Picture a target with two faces. One is oily, with aromatic and branched side chains on strands running into a loop rich in proline. The other is a polar loop carrying negative charge. A binder has to bury grease on one side and satisfy charge and hydrogen bonds on the other, without letting either job spoil the other.

The target is a MoaD/ThiS family protein from an Armatimonadota bacterium, and the binder is an antibody Fv. Everything you will hear, structures and outcomes alike, was computed from models; nothing was measured. Residues are numbered sequentially along each chain.

Target sequence: MDAMKVEVRLFGSLREYLPQDARGHRAFVELDDGSTVHSLLQRLGVPNISYVVTVNDEAVDALHQLQDGDVVSVFPPIAGG

Starting antibody, heavy and light chains: VH: QVQLVQSGAEVKKPGSSVKVSCKASGGTINNLTISWVRQAPGQGLEWMGWILKVFDPTNYAQKFQGRVIITADESSNTAYMELNSLKSEDTAVYYCAKVKGEEKNGDEYAGFSGMDIWGQGTMVTVSS VL: DIVLTQTPLSLPVSLGDQASISCRSSQSVLNSNGNNYLHWYLQKPGQSPKLLIYKASNRESGVPDRFSGSGSGTDFTLKISRVEAEDLGVYFCSQNIKISSITFGAGTKLELK

In the starting model, the heavy chain covered the oily face: target F11, V52, F75, P76, P77 and I78. The light chain met the polar loop: target N56, D57, E58 and A59. Each round altered the best design so far, which I'll call the parent.

**Round 1: light-chain S100->D**

This replacement, in the third light-chain loop, was predicted to bind more weakly, so the parent stayed. S100 had hydrogen-bonded to target D57 and packed against it. With D100 the model settled on no reliable placement. A likely reason is charge: aspartate brings a second negative group up to D57, where serine had offered a small, neutral hydroxyl.

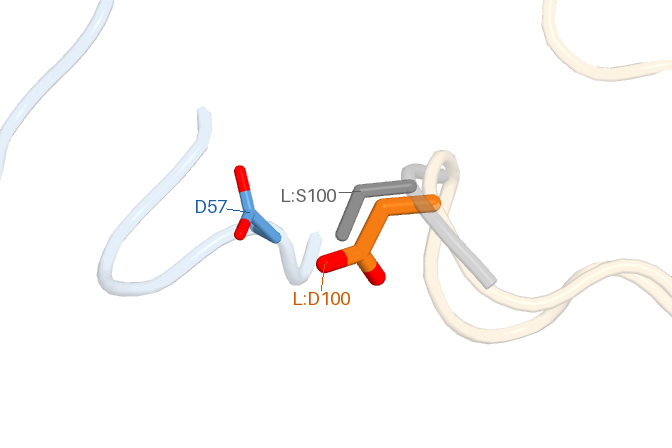
Light-chain S100->D beside target D57, with the old side chain in gray, the new one in orange and the target in blue. These views use one predicted model apiece and draw its polar contacts as dashes; only those that persist from model to model count as bonds in the text.

**Round 2: heavy-chain D56->Y + Y109->L**

The pair was strongly disfavored by the calculation, and the parent was kept. D56, in the second heavy-chain loop, had no steady contact. Y109, in the third, lay across target S50, Y51, V52 and P77. Leucine is greasy but lacks tyrosine's ring and hydroxyl, which may matter on so mixed a surface. Still, the two changes came together, and neither can be blamed alone.

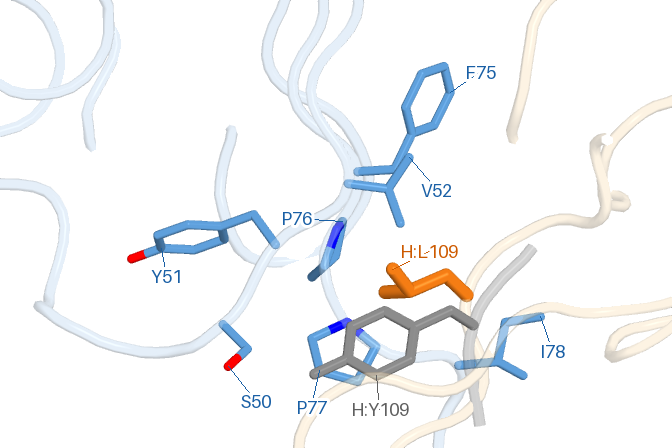
Heavy-chain Y109->L laid onto the earlier design's pose, near target S50, Y51, V52 and P77.

**Round 3: light-chain N31->R**

Here the calculation predicted a loss, and the parent was unchanged. N31, in the first light-chain loop, used its side chain to hydrogen-bond to the backbone of target A59. No dependable position emerged for R31. Arginine's positive charge might look attractive near E58, but it is much longer than asparagine, and perhaps could not replace that compact polar contact.

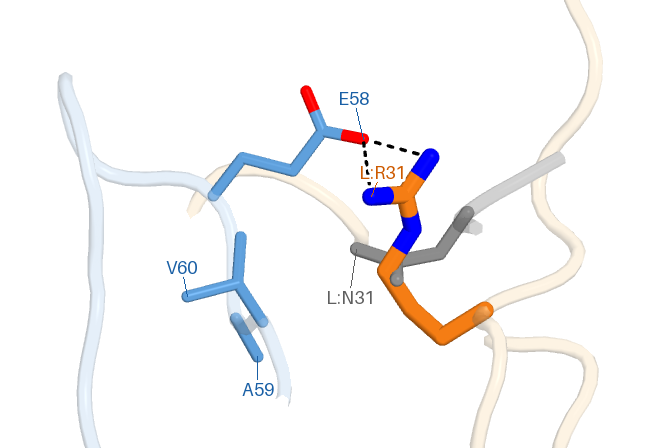
Light-chain N31->R near target E58, A59 and V60.

**Round 4: heavy-chain E108->K + light-chain I97->L + light-chain S101->D**

Together these were predicted to boost binding, and the triple replacement became the new parent. In the third heavy-chain loop, K108 kept the backbone-to-backbone hydrogen bond that E108 had made with target I78. In the third light-chain loop, L97 still packed on E58, while D101 only grazed D57. Neighboring I99 and S100 each gained a backbone hydrogen bond to D57. Those bonds may have helped, but the contacts don't say which replacement mattered.

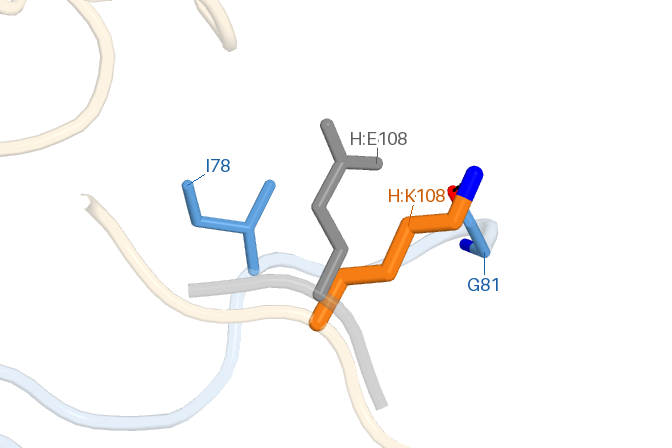
Heavy-chain E108->K near target I78 and G81.

**Round 5: heavy-chain D56->T + heavy-chain A110->W + light-chain I99->N**

This trio was expected to hurt, and the parent held its place. There were gains: T56 hydrogen-bonded to target H25, and W110, in the third heavy-chain loop, packed on F75, where A110 had only brushed V52 and I78. But heavy-chain F112 lost its packing on V52, and light-chain I99 and S100 each lost a backbone hydrogen bond to D57. One inference is that the bulky tryptophan displaced its neighbors, though the round doesn't isolate it.

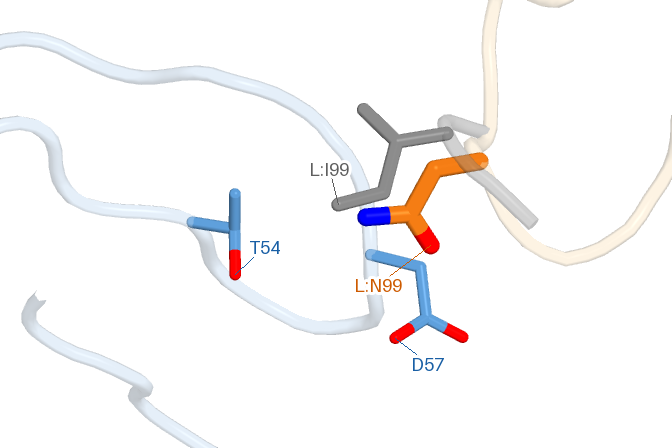
Light-chain I99->N near target T54 and D57.

**Round 6: heavy-chain F55->L**

The calculation saw essentially no difference, and the parent was retained. F55, in the second heavy-chain loop, had spread over target F11, G12, F75, P76 and I78. L55 touched only F75 and P76. Leucine is smaller but still hydrophobic, which may be why the shrunken contact carried no clear predicted penalty.

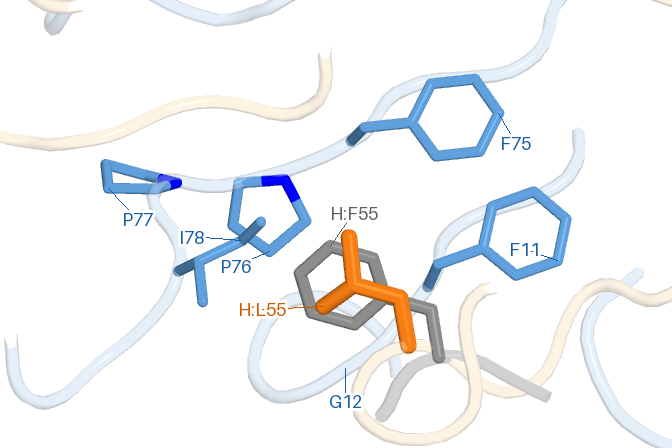
Heavy-chain F55->L near target F11, G12, F75, P76 and I78.

**Round 7: heavy-chain D107->L**

This single replacement was favored by the calculation and was carried forward as the new parent. Residue 107, in the third heavy-chain loop, packed on target P77 both before and after. What changed was the chemistry: a charged side chain against proline gave way to an oily one, a more natural match. Elsewhere, heavy-chain N31 gained a side-chain hydrogen bond to the backbone of A79, and K104 came to rest on S50.

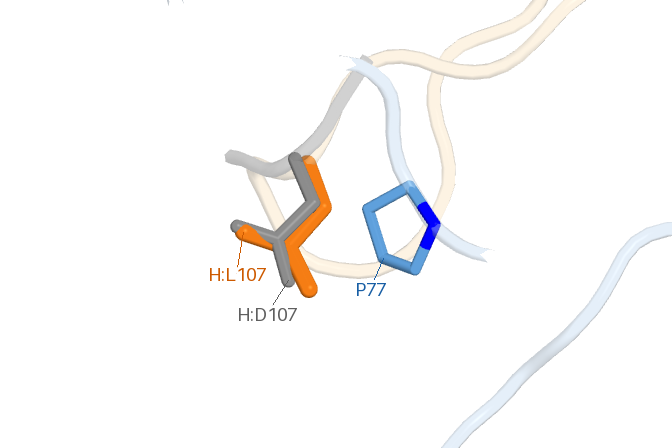
Heavy-chain D107->L against target P77.

**Round 8: heavy-chain K108->P + light-chain L97->I + light-chain K98->R**

The calculation predicted a large loss, and the parent survived. K108 had bonded backbone to backbone with target I78; L97 had packed on E58; K98 had reached the backbone of N56 with its side chain and packed on D57. None of the three new residues was placed with confidence. Proline's backbone has less capacity for hydrogen bonding, so it is a reasonable suspect, but only a suspect.

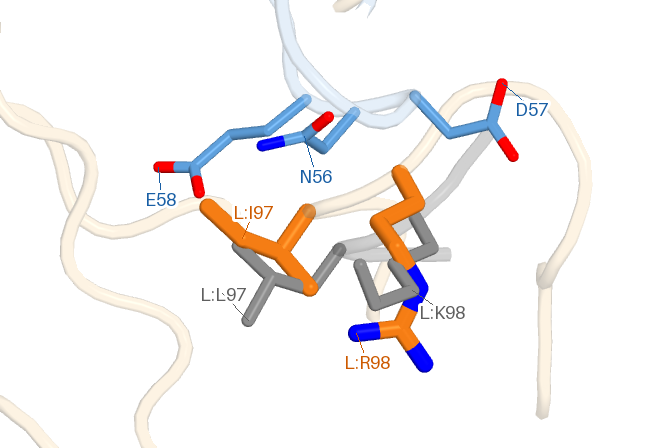
Light-chain L97->I and K98->R near target N56, D57 and E58.

**Round 9: heavy-chain L52->V + light-chain K98->E**

Binding was predicted to be much weaker, so the parent stayed put. L52, in the second heavy-chain loop, had no steady target contact. K98 did, with the N56 backbone and D57. Glutamate reverses its charge beside target D57 and E58, so repulsion is a plausible reason. The valine came along too, however, and the model resolved neither new residue reliably.

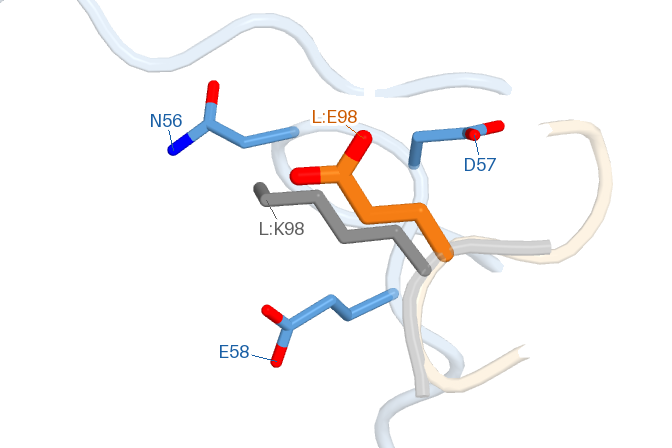
Light-chain K98->E near target N56, D57 and E58.

**Round 10: heavy-chain F55->T + light-chain Y37->G + light-chain I99->H**

This combination was expected to hurt badly, and the parent went on unchanged. F55 had its broad oily contact; Y37, in the first light-chain loop, merely skimmed target A59; I99 held D57 through backbone hydrogen bonds and packing. Threonine is smaller and more polar than phenylalanine, a poor substitute on grease. How much of the loss that explains, we can't tell, since no trustworthy pose came back.

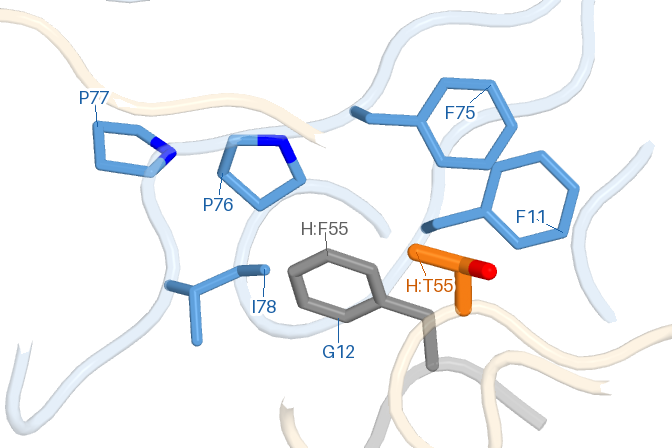
Heavy-chain F55->T laid onto the earlier design's pose, near target F11, G12, F75, P76 and I78.

**Round 11: heavy-chain F55->L + light-chain L97->V**

A heavy predicted loss followed, and the parent remained. We had met F55->L alone, in an earlier parent, where it was neutral. That shifts suspicion toward V97, a shorter side chain where L97 had packed on target E58. But the background had changed since then, and with no firm placement for either residue, the contacts leave the matter open.

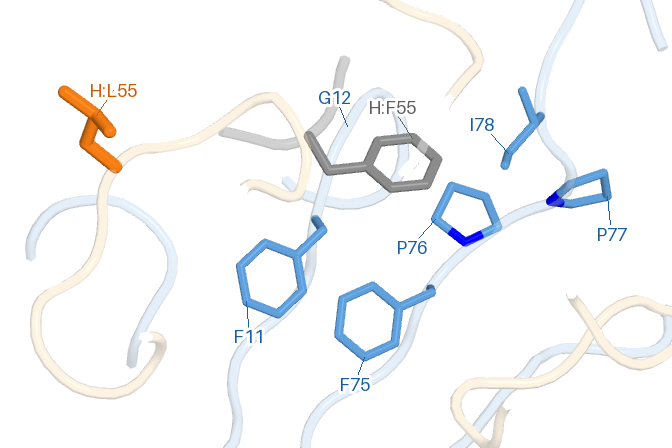
Heavy-chain F55->L laid onto the earlier design's pose, near target F11, G12, F75, P76 and I78.

**Round 12: heavy-chain F112->V + light-chain L97->Y**

The pair was predicted to diminish binding severely, and the parent was not replaced. F112, in the third heavy-chain loop, had packed on target V52, and L97 on E58. Valine offers much less surface than phenylalanine, which may have thinned the oily contact. Tyrosine, by contrast, is larger than leucine. Neither was confidently positioned, and their effects can't be separated.

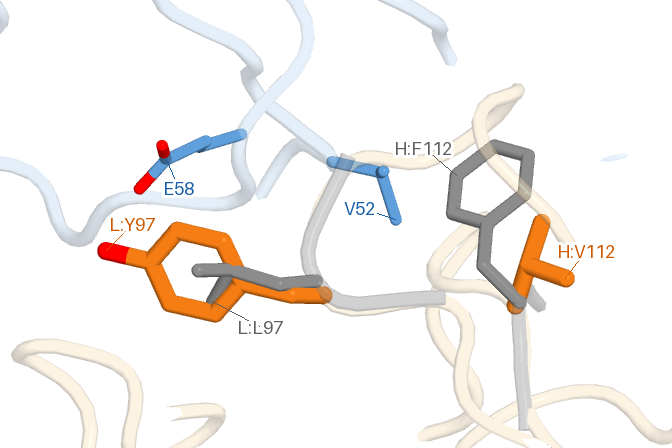
Heavy-chain F112->V and light-chain L97->Y laid onto the earlier design's pose, near target V52 and E58.

**Round 13: heavy-chain F55->N + heavy-chain P57->A + light-chain K98->R**

These were predicted to bind more weakly, and the parent kept its role. N55 held on to target F11 and P76 but gave up G12, F75 and I78. A57, in the second heavy-chain loop, packed on F11. R98 formed a salt bridge with E58, yet its predecessor's bond to the N56 backbone was gone, as was heavy-chain N31's to A79. Polar asparagine on an oily patch may have cost more than the salt bridge returned.

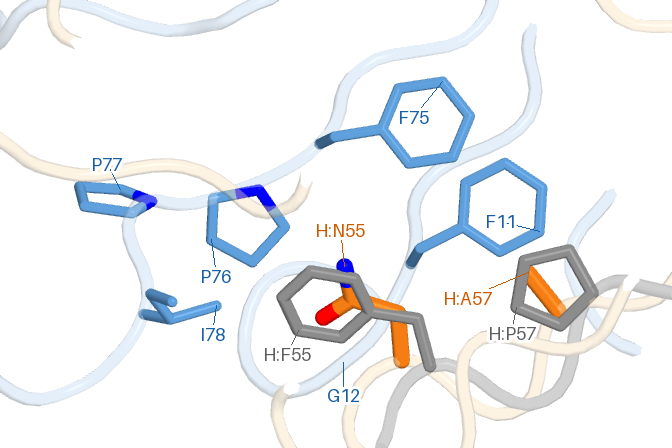
Heavy-chain F55->N and P57->A near target F11, G12, F75, P76 and I78.

**Round 14: heavy-chain L52->F + light-chain N33->G + light-chain L97->F**

The calculation strongly disfavored this set, and the parent continued. L52 had no steady contact, N33 in the first light-chain loop barely met target A59, and L97 packed on E58. Phenylalanine at 97 is bulkier than leucine and may not have fitted, but no reliable arrangement emerged to test that idea.

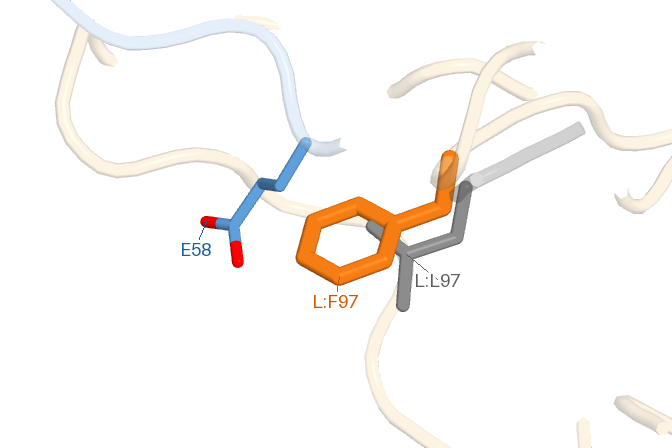
Light-chain L97->F near target E58.

**Round 15: heavy-chain L52->N + light-chain I99->F + light-chain S100->A**

Much weaker binding was predicted, and the parent stood. I99 and S100 had both gripped target D57 through their backbones, and S100 had added a side-chain hydrogen bond. Alanine has no hydroxyl, so that last bond could not form. This is one sure subtraction among three changes, and the model placed none of them securely.

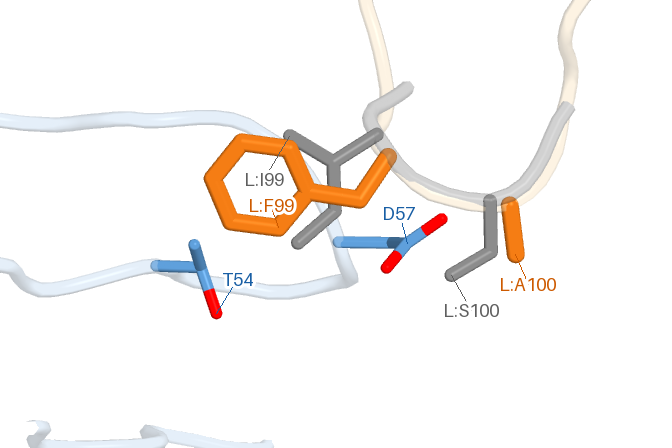
Light-chain I99->F and S100->A laid onto the earlier design's pose, near target T54 and D57.

**Round 16: heavy-chain A110->Y**

Alone this time, the replacement was expected to hurt, and the parent was kept. Y110 packed on target I78, which A110 had barely reached. In exchange, F55 lost its own contact with I78, and N31 lost its hydrogen bond to the A79 backbone. The larger ring seems to have taken a neighbor's place rather than added to it.

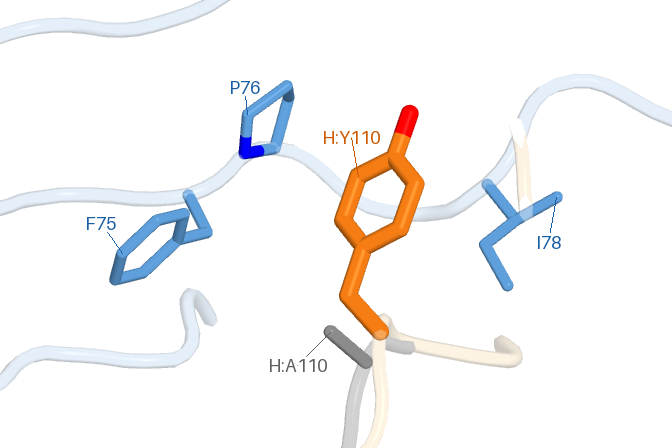
Heavy-chain A110->Y near target F75, P76 and I78.

**Round 17: heavy-chain A110->F**

The predicted effect was negligible, so the parent did not change. F110 packed on target F75, and F112 picked up A59. Compared with tyrosine, phenylalanine lacks the hydroxyl, which may suit this oily spot better. Even so, the extra contacts brought no clear predicted gain.

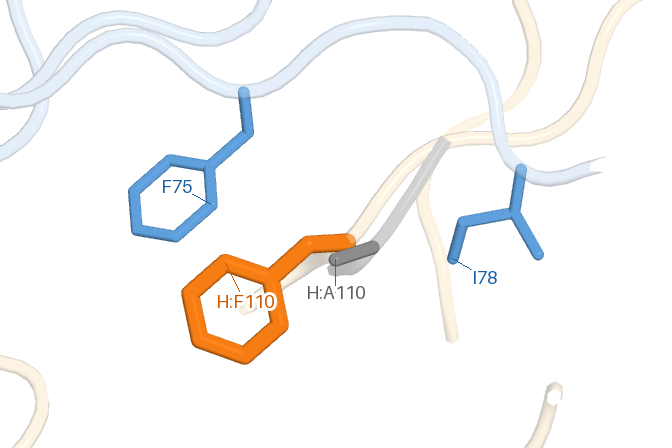
Heavy-chain A110->F near target F75 and I78.

**Round 18: heavy-chain P57->L + heavy-chain A110->I**

This pair was predicted to bind more tightly and became the new parent. L57 packed on target F11 and F75, which P57 had only brushed; I110 packed on V52 and F75. Heavy-chain L52 also reached I78, though K104 let go of S50. Two mid-sized oily side chains on an oily surface make sense, but their shares of the gain are unknown.

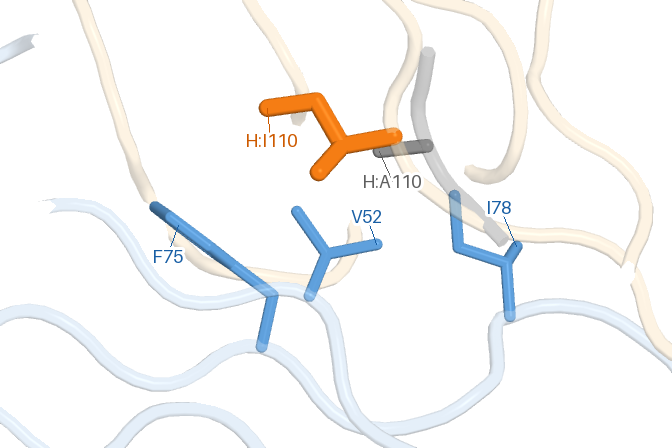
Heavy-chain A110->I near target V52, F75 and I78.

**What this target wants**

The last parent was the overall best, with a large predicted gain over the start.

Final antibody, heavy and light chains: VH: QVQLVQSGAEVKKPGSSVKVSCKASGGTINNLTISWVRQAPGQGLEWMGWILKVFDLTNYAQKFQGRVIITADESSNTAYMELNSLKSEDTAVYYCAKVKGEEKNGLKYIGFSGMDIWGQGTMVTVSS VL: DIVLTQTPLSLPVSLGDQASISCRSSQSVLNSNGNNYLHWYLQKPGQSPKLLIYKASNRESGVPDRFSGSGSGTDFTLKISRVEAEDLGVYFCSQNLKISDITFGAGTKLELK

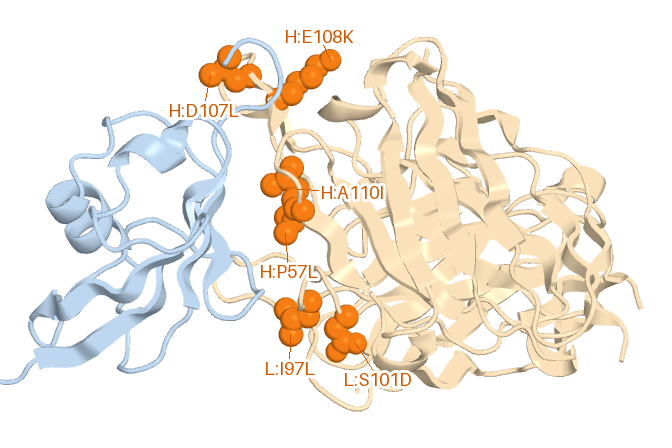
The whole final complex, with the target in pale blue, the binder in pale orange and the side chains that differ from the start as orange spheres.

On the heavy chain, the predictions favor hydrophobic side chains against target F11, V52, F75, P77 and I78. The clearest case is leucine over aspartate at 107, tested alone. Position 55 tolerated leucine alone, while threonine and asparagine appeared only in losing combinations. At 110, isoleucine arrived in a winning pair with L57; phenylalanine was neutral and tyrosine worse, so size alone is no guide. Keeping Y109 and F112 looks prudent, though their replacements were never tested alone. At 108, the backbone bond to I78 seems worth protecting, and proline worth avoiding.

On the light chain, the predictions favor small polar groups and a positive charge facing the acidic loop. N31 and S100 each beat their single replacements, arginine and aspartate. K98 is best left as lysine: glutamate and arginine both sat in losing combinations, even when arginine made a salt bridge. L97 and I99 also look best kept, with the same caution about mixed changes. Above all, avoid placing negative charge right against D57 or E58, with one caveat: D101, which only grazed D57, came in with a winning set.